Engineer: The target is an OsmC-like protein from Enterococcus, with this sequence: MDEMITQHVDLDLDDHGMIATSKKGIKLHYGKGHDEFSPVELLVTSIAGCSFGVLRIILENRKITYDDIHVDIDYDMVDEKPQRVVAVRIHFYVKNPSADIDVMGRVLNQTIKSCPVIQSVKGSIEVNEQLTITA

The starting design is a 76-residue minibinder: QLTVSTSAENADEVAKKKNNASEAISAGEEAIAFWEKMSDFLGGISPKAFEAMLESWVEDGDPDAEIQLKYFREHQ

The predicted pose of the binder on its target:
């Protein structure tokens, strides 16, 4: 399909902050409030979360087992007005995978190429990923 | 070495070593299941977009992707 597909999400404000409602009715609360994720935190976690989900699906497709995956996310903001995220660094720590570092490296490259969220920010936010095998 | 790195801008340039071919008999069922899981996670992707993803991996020299792309085209 070469044409655009229009999607919809609702956003409202209540006593606790912003509520996003998906077309399926799933709700997400967030905001710059005391106990909620900031919009910037949602942006960077959505970038990493897309990559993490795609990574897991590719590993499963290749029958690669592992004991655990932990993800660290770092990001850089310019100190200018308006401020913006300019870089995100995602580091996967994969515990005891059944594949070696060469295979895991190919999986990582396939992951970053296959994530629509990363593709959507390409050119504006530099996204880099690392994957470390741990015992 | 236990750490690899890549970037969104350089991922297409990765050279690939040849891999053993995957078992051809189960590849069709695996290709459909793979598409279903990926499409569900990403909020629905077209068969054309999924083919493009596999084509990119084939260009990188991934023999599993070659088998999966062939079977996906034949069984969608």
């Amino acid at each position: 399909m070469d044409e655009m597909i229009t999607q919809h999400v609702d956003l409202d404000l209540d006593d606790h902050g912003m509520i996003a409602t998906s077309k399926k009715g799933i709700k997400l609360h967030y905001g710059k409030g005391h106990d909620e994720f900031s919009p910037v935190e949602l942006l960077v976690t959505s970038i990493a979360g897309c990559s993490f989900g795609v990574l897991r699906i590719i590993l499963e497709n290749r029958k690669i087992t592992y004991d655990d995956i932990h993800v660290d996310i770092d990001y850089d903001m310019v100190d200018e007005k308006p401020q913006r995220v300019v870089a995100v660094r995602i580091h996967f720590y994969v515990k005891n995978p059944s594949a070696d570092i060469d295979v895991m490296g190919r999986v990582l490259n396939q992951t970053i190429k296959s994530c629509p969220v990363i593709q959507s920010v390409k050119g504006s936010i530099e996204v880099n990923e690392q994957l470390t095998i741990t015992a | 070495q236990l750490t690899v790195s890549t970037s969104a801008e350089n991922a297409d340039e990765v050279a690939k070593k040849k891999n053993n071919a995957s078992e051809a008999i189960s590849a069709g069922e695996e290709a459909i299941a793979f598409w279903e899981k990926m499409s569900d996670f990403l909020g629905g992707i077209s068969p054309k977009a999924f083919e493009a993803m596999l084509e990119s991996w084939v260009e990188d020299g991934d023999p599993d992707a070659e088998i999966q792309l062939k079977y996906f085209r034949e069984h969608q």

How does it sit on the target?

Analyst: All the structures and outcomes here are computed, so they are plausible predictions that no measurement has verified. The binder's strand, around Val4 and Thr6, pairs backbone to backbone with the target strand running from Val127 to Ile133. Its first helix lies along the target helix bearing Asn109 and Lys113. Binder Phe34, Met38, Phe41 and Trp57 cover a hydrophobic patch around target Val54, Ile57 and Ile58, bordered by salt bridges to target Glu60, Arg62 and Lys63. This design is the first incumbent, the best so far, against which a variant is judged.

Engineer: What does Thr6Val do? In the binder's strand, the threonine touches target Leu108, Asn109 and Ile112 and hydrogen-bonds to Asn109.

Analyst: The modelled interaction stays about the same. Valine keeps the backbone pairing with target Glu129 and touches Leu108 and Asn109, but loses Ile112 and the side-chain hydrogen bond. A new bond from the backbone of binder Ala11 to target Asn109 may compensate.

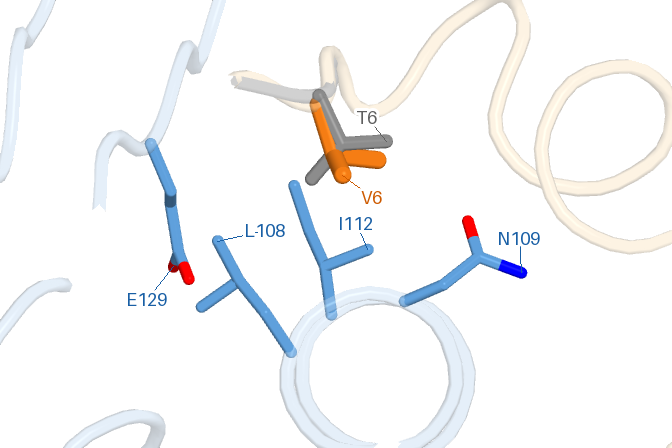
Thr6Val is shown with the old side chain gray, the new one orange, and target Leu108, Asn109, Ile112 and Glu129 blue. These views use one predicted model apiece and draw its polar contacts as dashes; some don't hold up in repeat predictions, and the text doesn't count them.

Engineer: And Leu2Glu? This loop residue makes only a backbone hydrogen bond to target Ile133.

Analyst: There is little change in the modelled interface. Glutamate keeps that bond and adds contact with target Ile101. The position probably contributes mainly through its backbone.

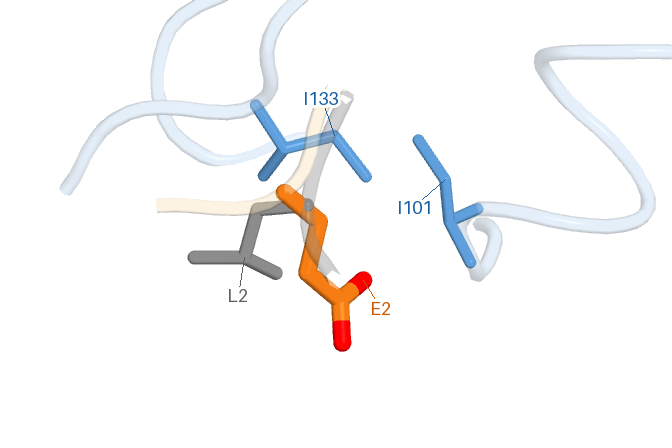
Leu2Glu is shown beside target Ile101 and Ile133.

Engineer: In the binder's second helix, Lys37 forms a salt bridge with target Glu60. What about Lys37Arg?

Analyst: The modelled interaction holds level. Arginine preserves the bridge and also rests against target Ile57 and Glu60. Either positive side chain seems to serve.

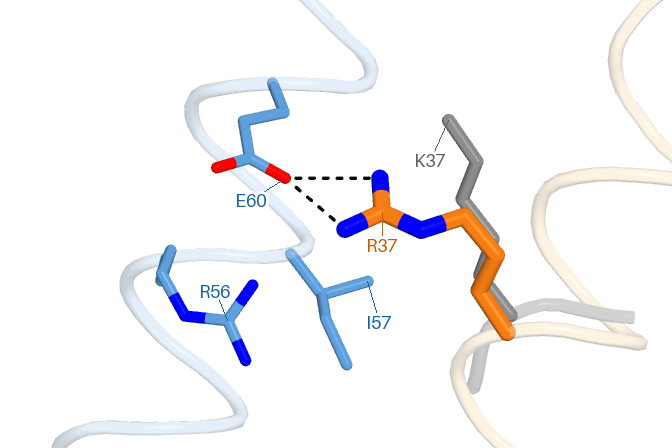
Lys37Arg is shown with target Arg56, Ile57 and Glu60.

Engineer: On the same helix, Phe34Val replaces a ring that lies against target Ile57, Ile58 and Asn61. How does it fare?

Analyst: The modelled interface is about as good as before. Valine reaches only target Asn61, while elsewhere salt bridges to target Lys113 and Arg62 are lost and packing against those residues is gained. The ring's contact with the isoleucines appears dispensable here.

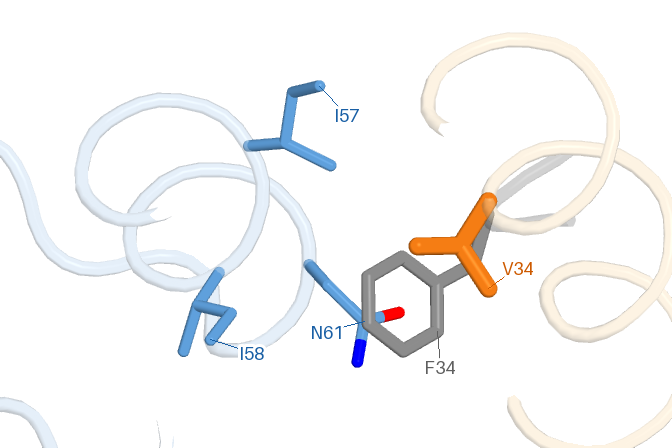
Phe34Val is shown facing target Ile57, Ile58 and Asn61.

Engineer: Back at the binder leucine whose backbone bonds to target Ile133, what does Leu2Phe do?

Analyst: It leaves the modelled interaction much as it is, and the starting design remains the incumbent. The ring settles against target Ile133 and the bond persists, again suggesting that this side chain matters little.

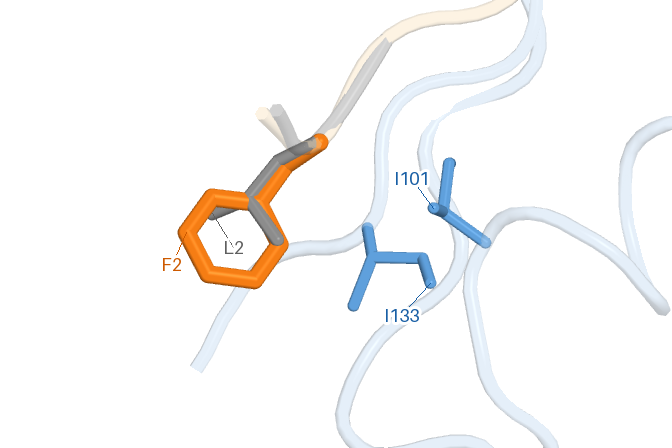
Leu2Phe is shown near target Ile101 and Ile133.

Engineer: Ser26Ile changes a binder loop residue with no consistent target contact. What happens?

Analyst: The modelled interface improves, and this variant becomes the incumbent. Isoleucine leans on target Arg62, and binder Val4 gains contact with target Leu131. Arginine has a hydrocarbon stem below its charged tip, which a branched nonpolar side chain can probably cover better than a small serine.

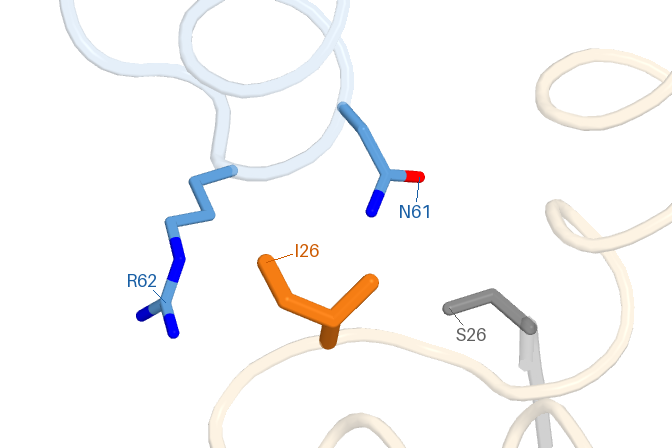
Ser26Ile is shown by target Asn61 and Arg62, with the old binder superimposed on the new pose.

Engineer: What about Lys18Tyr, in the binder's first helix? The lysine only grazes target Arg106.

Analyst: The modelled interaction gets stronger, so Tyr18 joins Ile26 in the incumbent. Tyrosine lies across target Asp102, Gly105 and Arg106, with a backbone hydrogen bond to Arg106, which binder Asp62 now also presses against. Glycine leaves an open spot on a helix surface, and the flat ring likely fills it. Removing a positive charge near the arginine may help too.

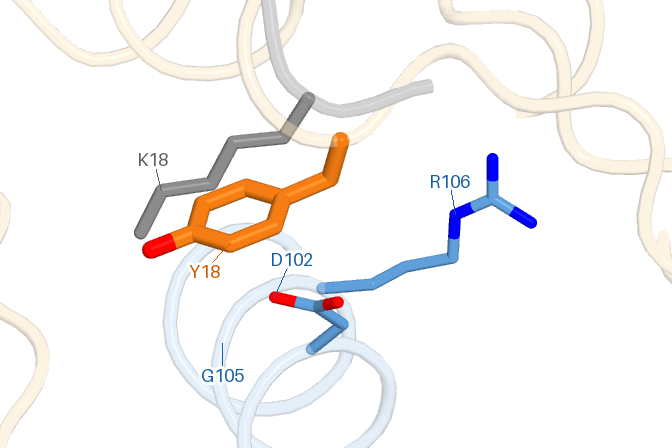
Lys18Tyr is shown against target Asp102, Gly105 and Arg106.

Engineer: One turn away, binder Val14 rests on target Asn109. How does Val14Met compare?

Analyst: The modelled interface neither improves nor deteriorates appreciably. Methionine hardly reaches target Asn109, but binder Tyr18 picks up that contact while leaving target Asp102. With other small gains and losses, the changes seem to cancel.

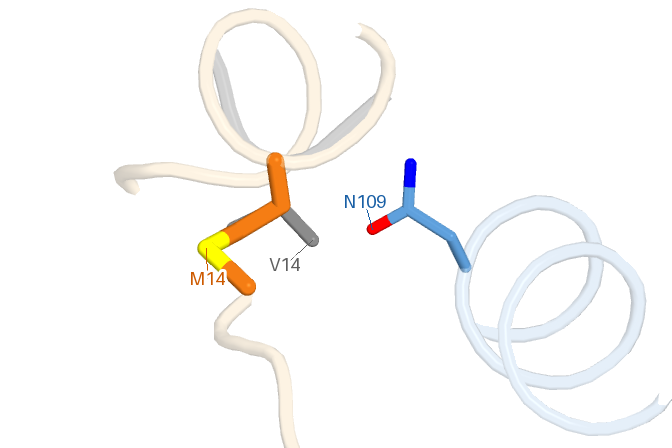
Val14Met is shown next to target Asn109.

Engineer: What does Phe34His do, where the binder's phenylalanine meets target Ile57, Ile58 and Asn61?

Analyst: The modelled interaction gets weaker, so Phe34 stays. Histidine touches and hydrogen-bonds to target Asn61 but leaves both isoleucines, although binder Met38 now reaches Ile58. Valine loses the same contacts without penalty, so the likelier problem is a polar ring beside a hydrophobic patch.

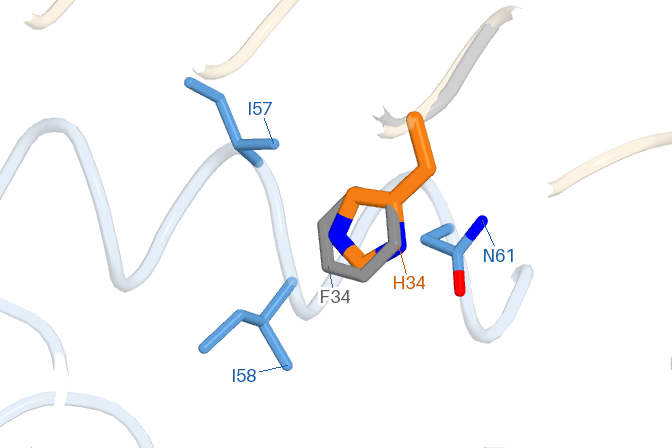
Phe34His is shown with target Ile57, Ile58 and Asn61.

Engineer: And Glu9Tyr, in the loop after the binder's strand? The glutamate just brushes target Lys122.

Analyst: The modelled interface deteriorates. Tyrosine hydrogen-bonds to the backbone of target Gly123 and touches Gly123 and Glu126, while binder Ser7 trades packing for a hydrogen bond at target Asn128. These contacts do not readily explain the decline.

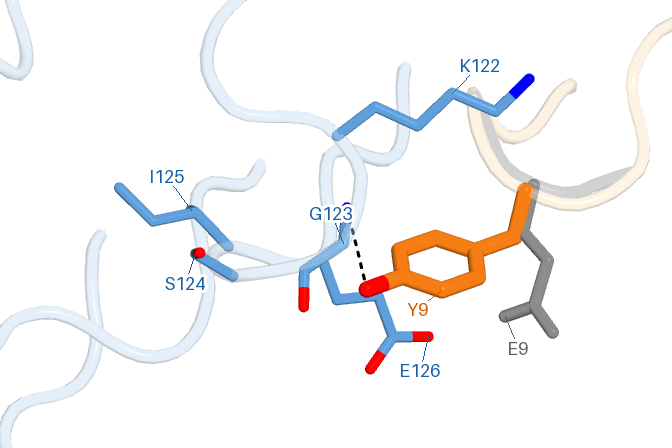
Glu9Tyr is shown along target Lys122 through Glu126.

Engineer: Glu30Asp shortens an acid in the binder's second helix that pairs with target Lys63. Does the length matter?

Analyst: Not noticeably, as the modelled interaction is essentially unchanged. Aspartate forms the same salt bridge, so the shorter reach appears sufficient.

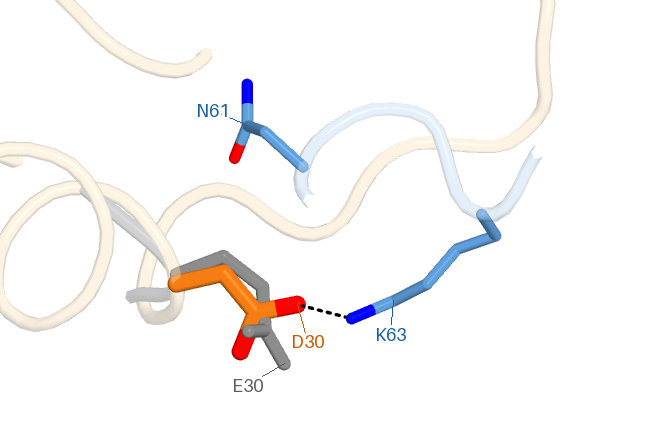
Glu30Asp is shown near target Asn61 and Lys63.

Engineer: How does Thr6Val fare in the incumbent carrying Tyr18 and Ile26? The threonine still touches target Leu108, Asn109 and Ile112, with its hydrogen bond to Asn109.

Analyst: This time the modelled interaction gets weaker. Valine retains target Leu108, Ile112 and the backbone pairing, but loses Asn109 entirely. Binder Val14 also parts from target Asn109, and binder Thr3 from target Gln130. The earlier valine variant keeps its contact with Asn109, so losing the hydroxyl may be tolerable only while the packing there survives.

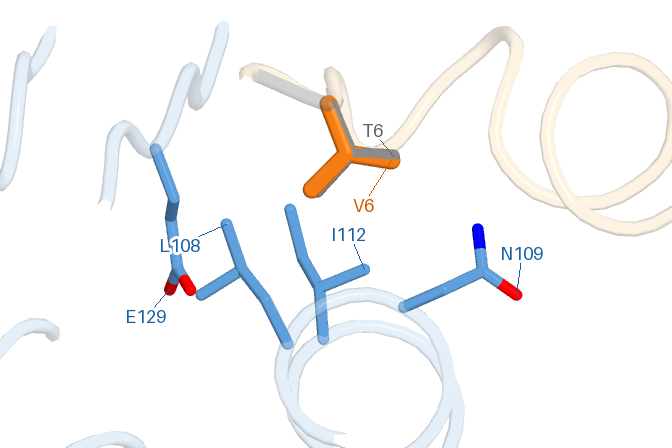
Thr6Val is shown among target Leu108, Asn109, Ile112 and Glu129.

Engineer: In the binder's fourth helix, Asp64 has a salt bridge with target Arg62. What comes of Asp64Asn?

Analyst: The modelled interface improves, and Asn64 is carried into the incumbent. Asparagine itself has no lasting target contact. In a binder loop, however, Asn19 gains a backbone hydrogen bond to target Arg106, Ala21 meets target Val103, and Glu23 meets target Arg62. Removing a charge from an acidic neighborhood may let that loop settle closer, though the evidence is indirect.

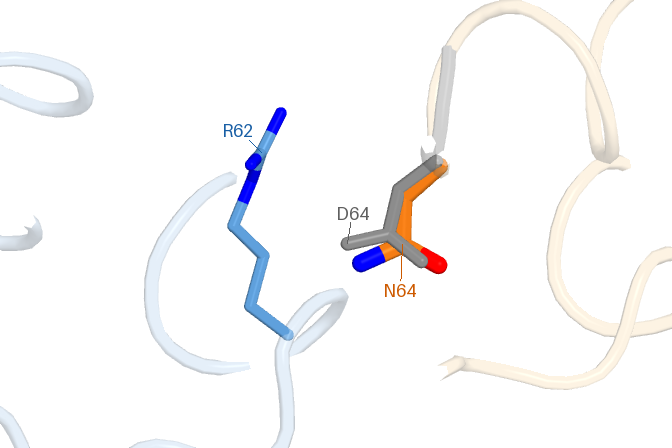
Asp64Asn is shown with target Arg62.

Engineer: What about Ser7Met? This serine in the binder's strand sits against target Asn128.

Analyst: With methionine, the modelled interaction gets weaker. It touches target Glu126 as well as Asn128, and binder Glu23 loses its packing against target Arg62. A long nonpolar side chain may be a poor match for these polar neighbors.

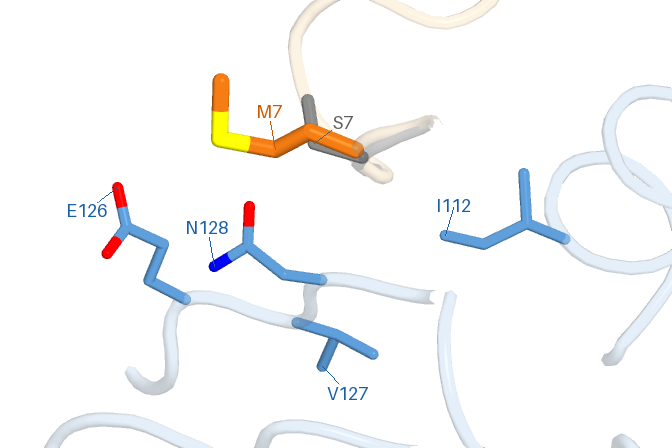
Ser7Met is shown beside target Ile112, Glu126, Val127 and Asn128.

Engineer: On the same strand, Val4 touches target Ile101, Gly105 and Leu131 and pairs with the Leu131 backbone. What does Val4Ile do?

Analyst: The modelled interface comes out about even. Isoleucine keeps the pairing and adds target Met104 and Leu108, but no longer packs against Leu131. Binder Thr6 also loses its packing against target Asn109, so the extra bulk seems mainly to redistribute contacts.

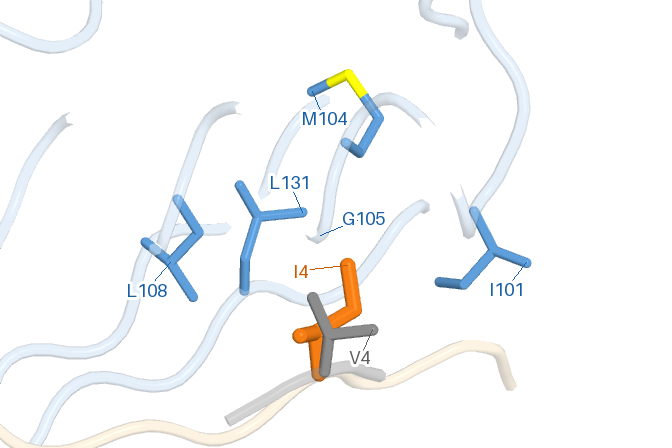
Val4Ile is shown among target Ile101, Met104, Gly105, Leu108 and Leu131.

Engineer: And Asn20Gln, at a binder loop position with no regular partner on the target?

Analyst: No real difference shows in the modelled interaction. Glutamine finds no partner either, which probably explains the tolerance. Target Arg106 gains a backbone hydrogen bond with binder Ala21 and loses its salt bridge to binder Asp62.

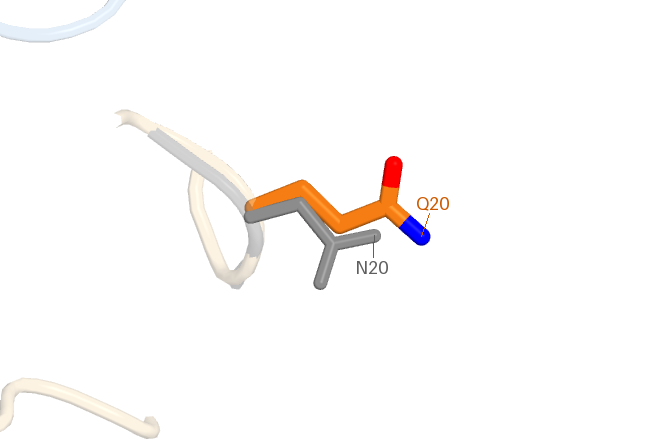
Asn20Gln is shown with no target residue near enough to draw.

Engineer: Ala11Leu falls in the binder's first helix, where alanine touches target Lys113 and makes a backbone hydrogen bond to target Asn109. What is the result?

Analyst: The modelled interface deteriorates. Leucine keeps both contacts and adds target Ile112, but packing is lost between binder Thr6 and target Asn109, binder Ser7 and target Asn128, and binder Glu23 and target Arg62. The larger side chain may crowd the neighboring strand, although some of these losses are harmless with Val4Ile.

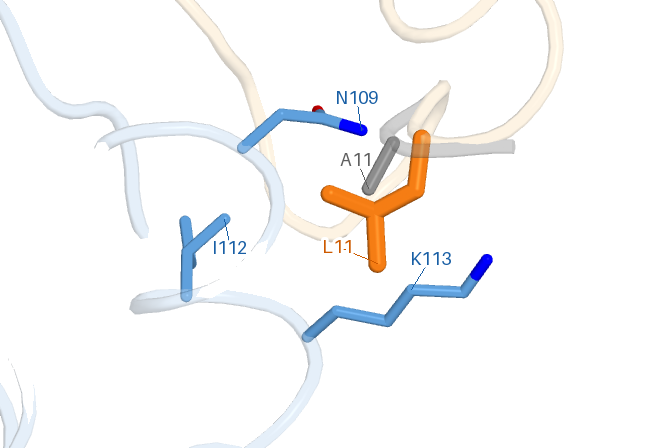
Ala11Leu is shown against target Asn109, Ile112 and Lys113.

Engineer: What about Ser7Asp, at the binder serine resting on target Asn128?

Analyst: The modelled interaction is roughly level, and the incumbent stands. Aspartate keeps the same contact. Taken with methionine, this suggests that short polar side chains suit the position.

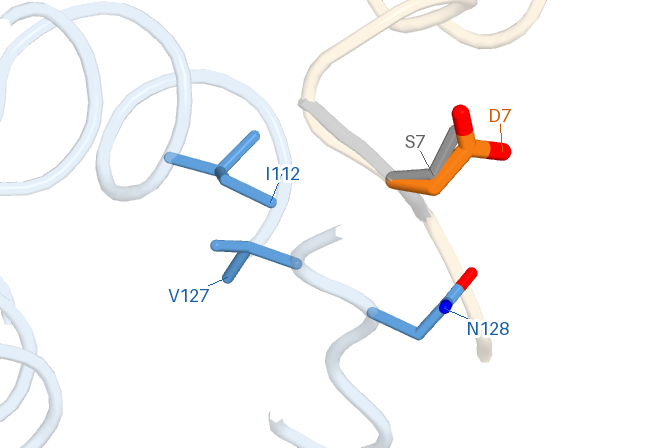
Ser7Asp is shown near target Ile112, Val127 and Asn128.

Engineer: Which design is best overall?

Analyst: It is the Lys18Tyr/Ser26Ile/Asp64Asn variant, whose modelled interaction is far stronger than the starting design's and whose interface is predicted with confidence. Its sequence is: QLTVSTSAENADEVAKKYNNASEAIIAGEEAIAFWEKMSDFLGGISPKAFEAMLESWVEDGDPNAEIQLKYFREHQ

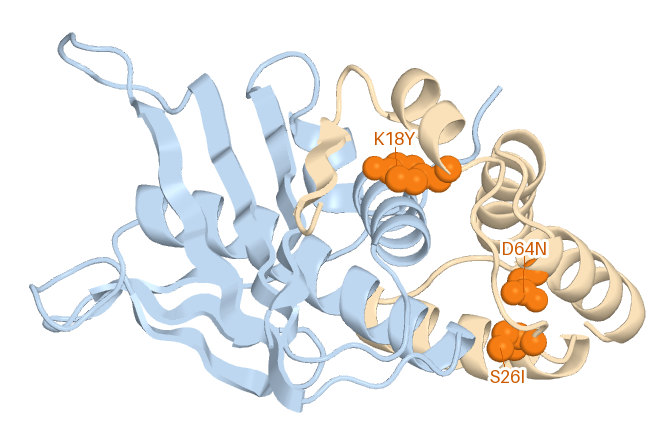
The whole final complex is shown with the target pale blue, the binder pale orange, and the Lys18Tyr/Ser26Ile/Asp64Asn side chains as orange spheres.

Engineer: So what does this target want from a binder?

Analyst: The predictions favor a binder strand paired with target Val127 to Ile133, with valine or isoleucine at binder position 4, threonine at 6 and a short polar residue at 7. They favor tyrosine at 18 over target Gly105 and Arg106, a branched hydrophobic residue at 26 against target Arg62, and neutral asparagine over aspartate at 64.

Binder Met38, Phe41 and Trp57 cover the hydrophobic patch in the model, though no variant tests them. Beside them, position 34 does best nonpolar, whether large or small. Either acid at 30 pairs with target Lys63, and lysine or arginine at 37 with target Glu60. Binder positions 2, 14 and 20 tolerate the substitutions tried.

The predictions disfavor histidine at binder position 34, methionine at 7, tyrosine at 9, leucine at 11 and, once Tyr18 and Ile26 are present, valine at 6. Several of these add target contacts, so a substitution is best judged by its predicted effect on the whole interface.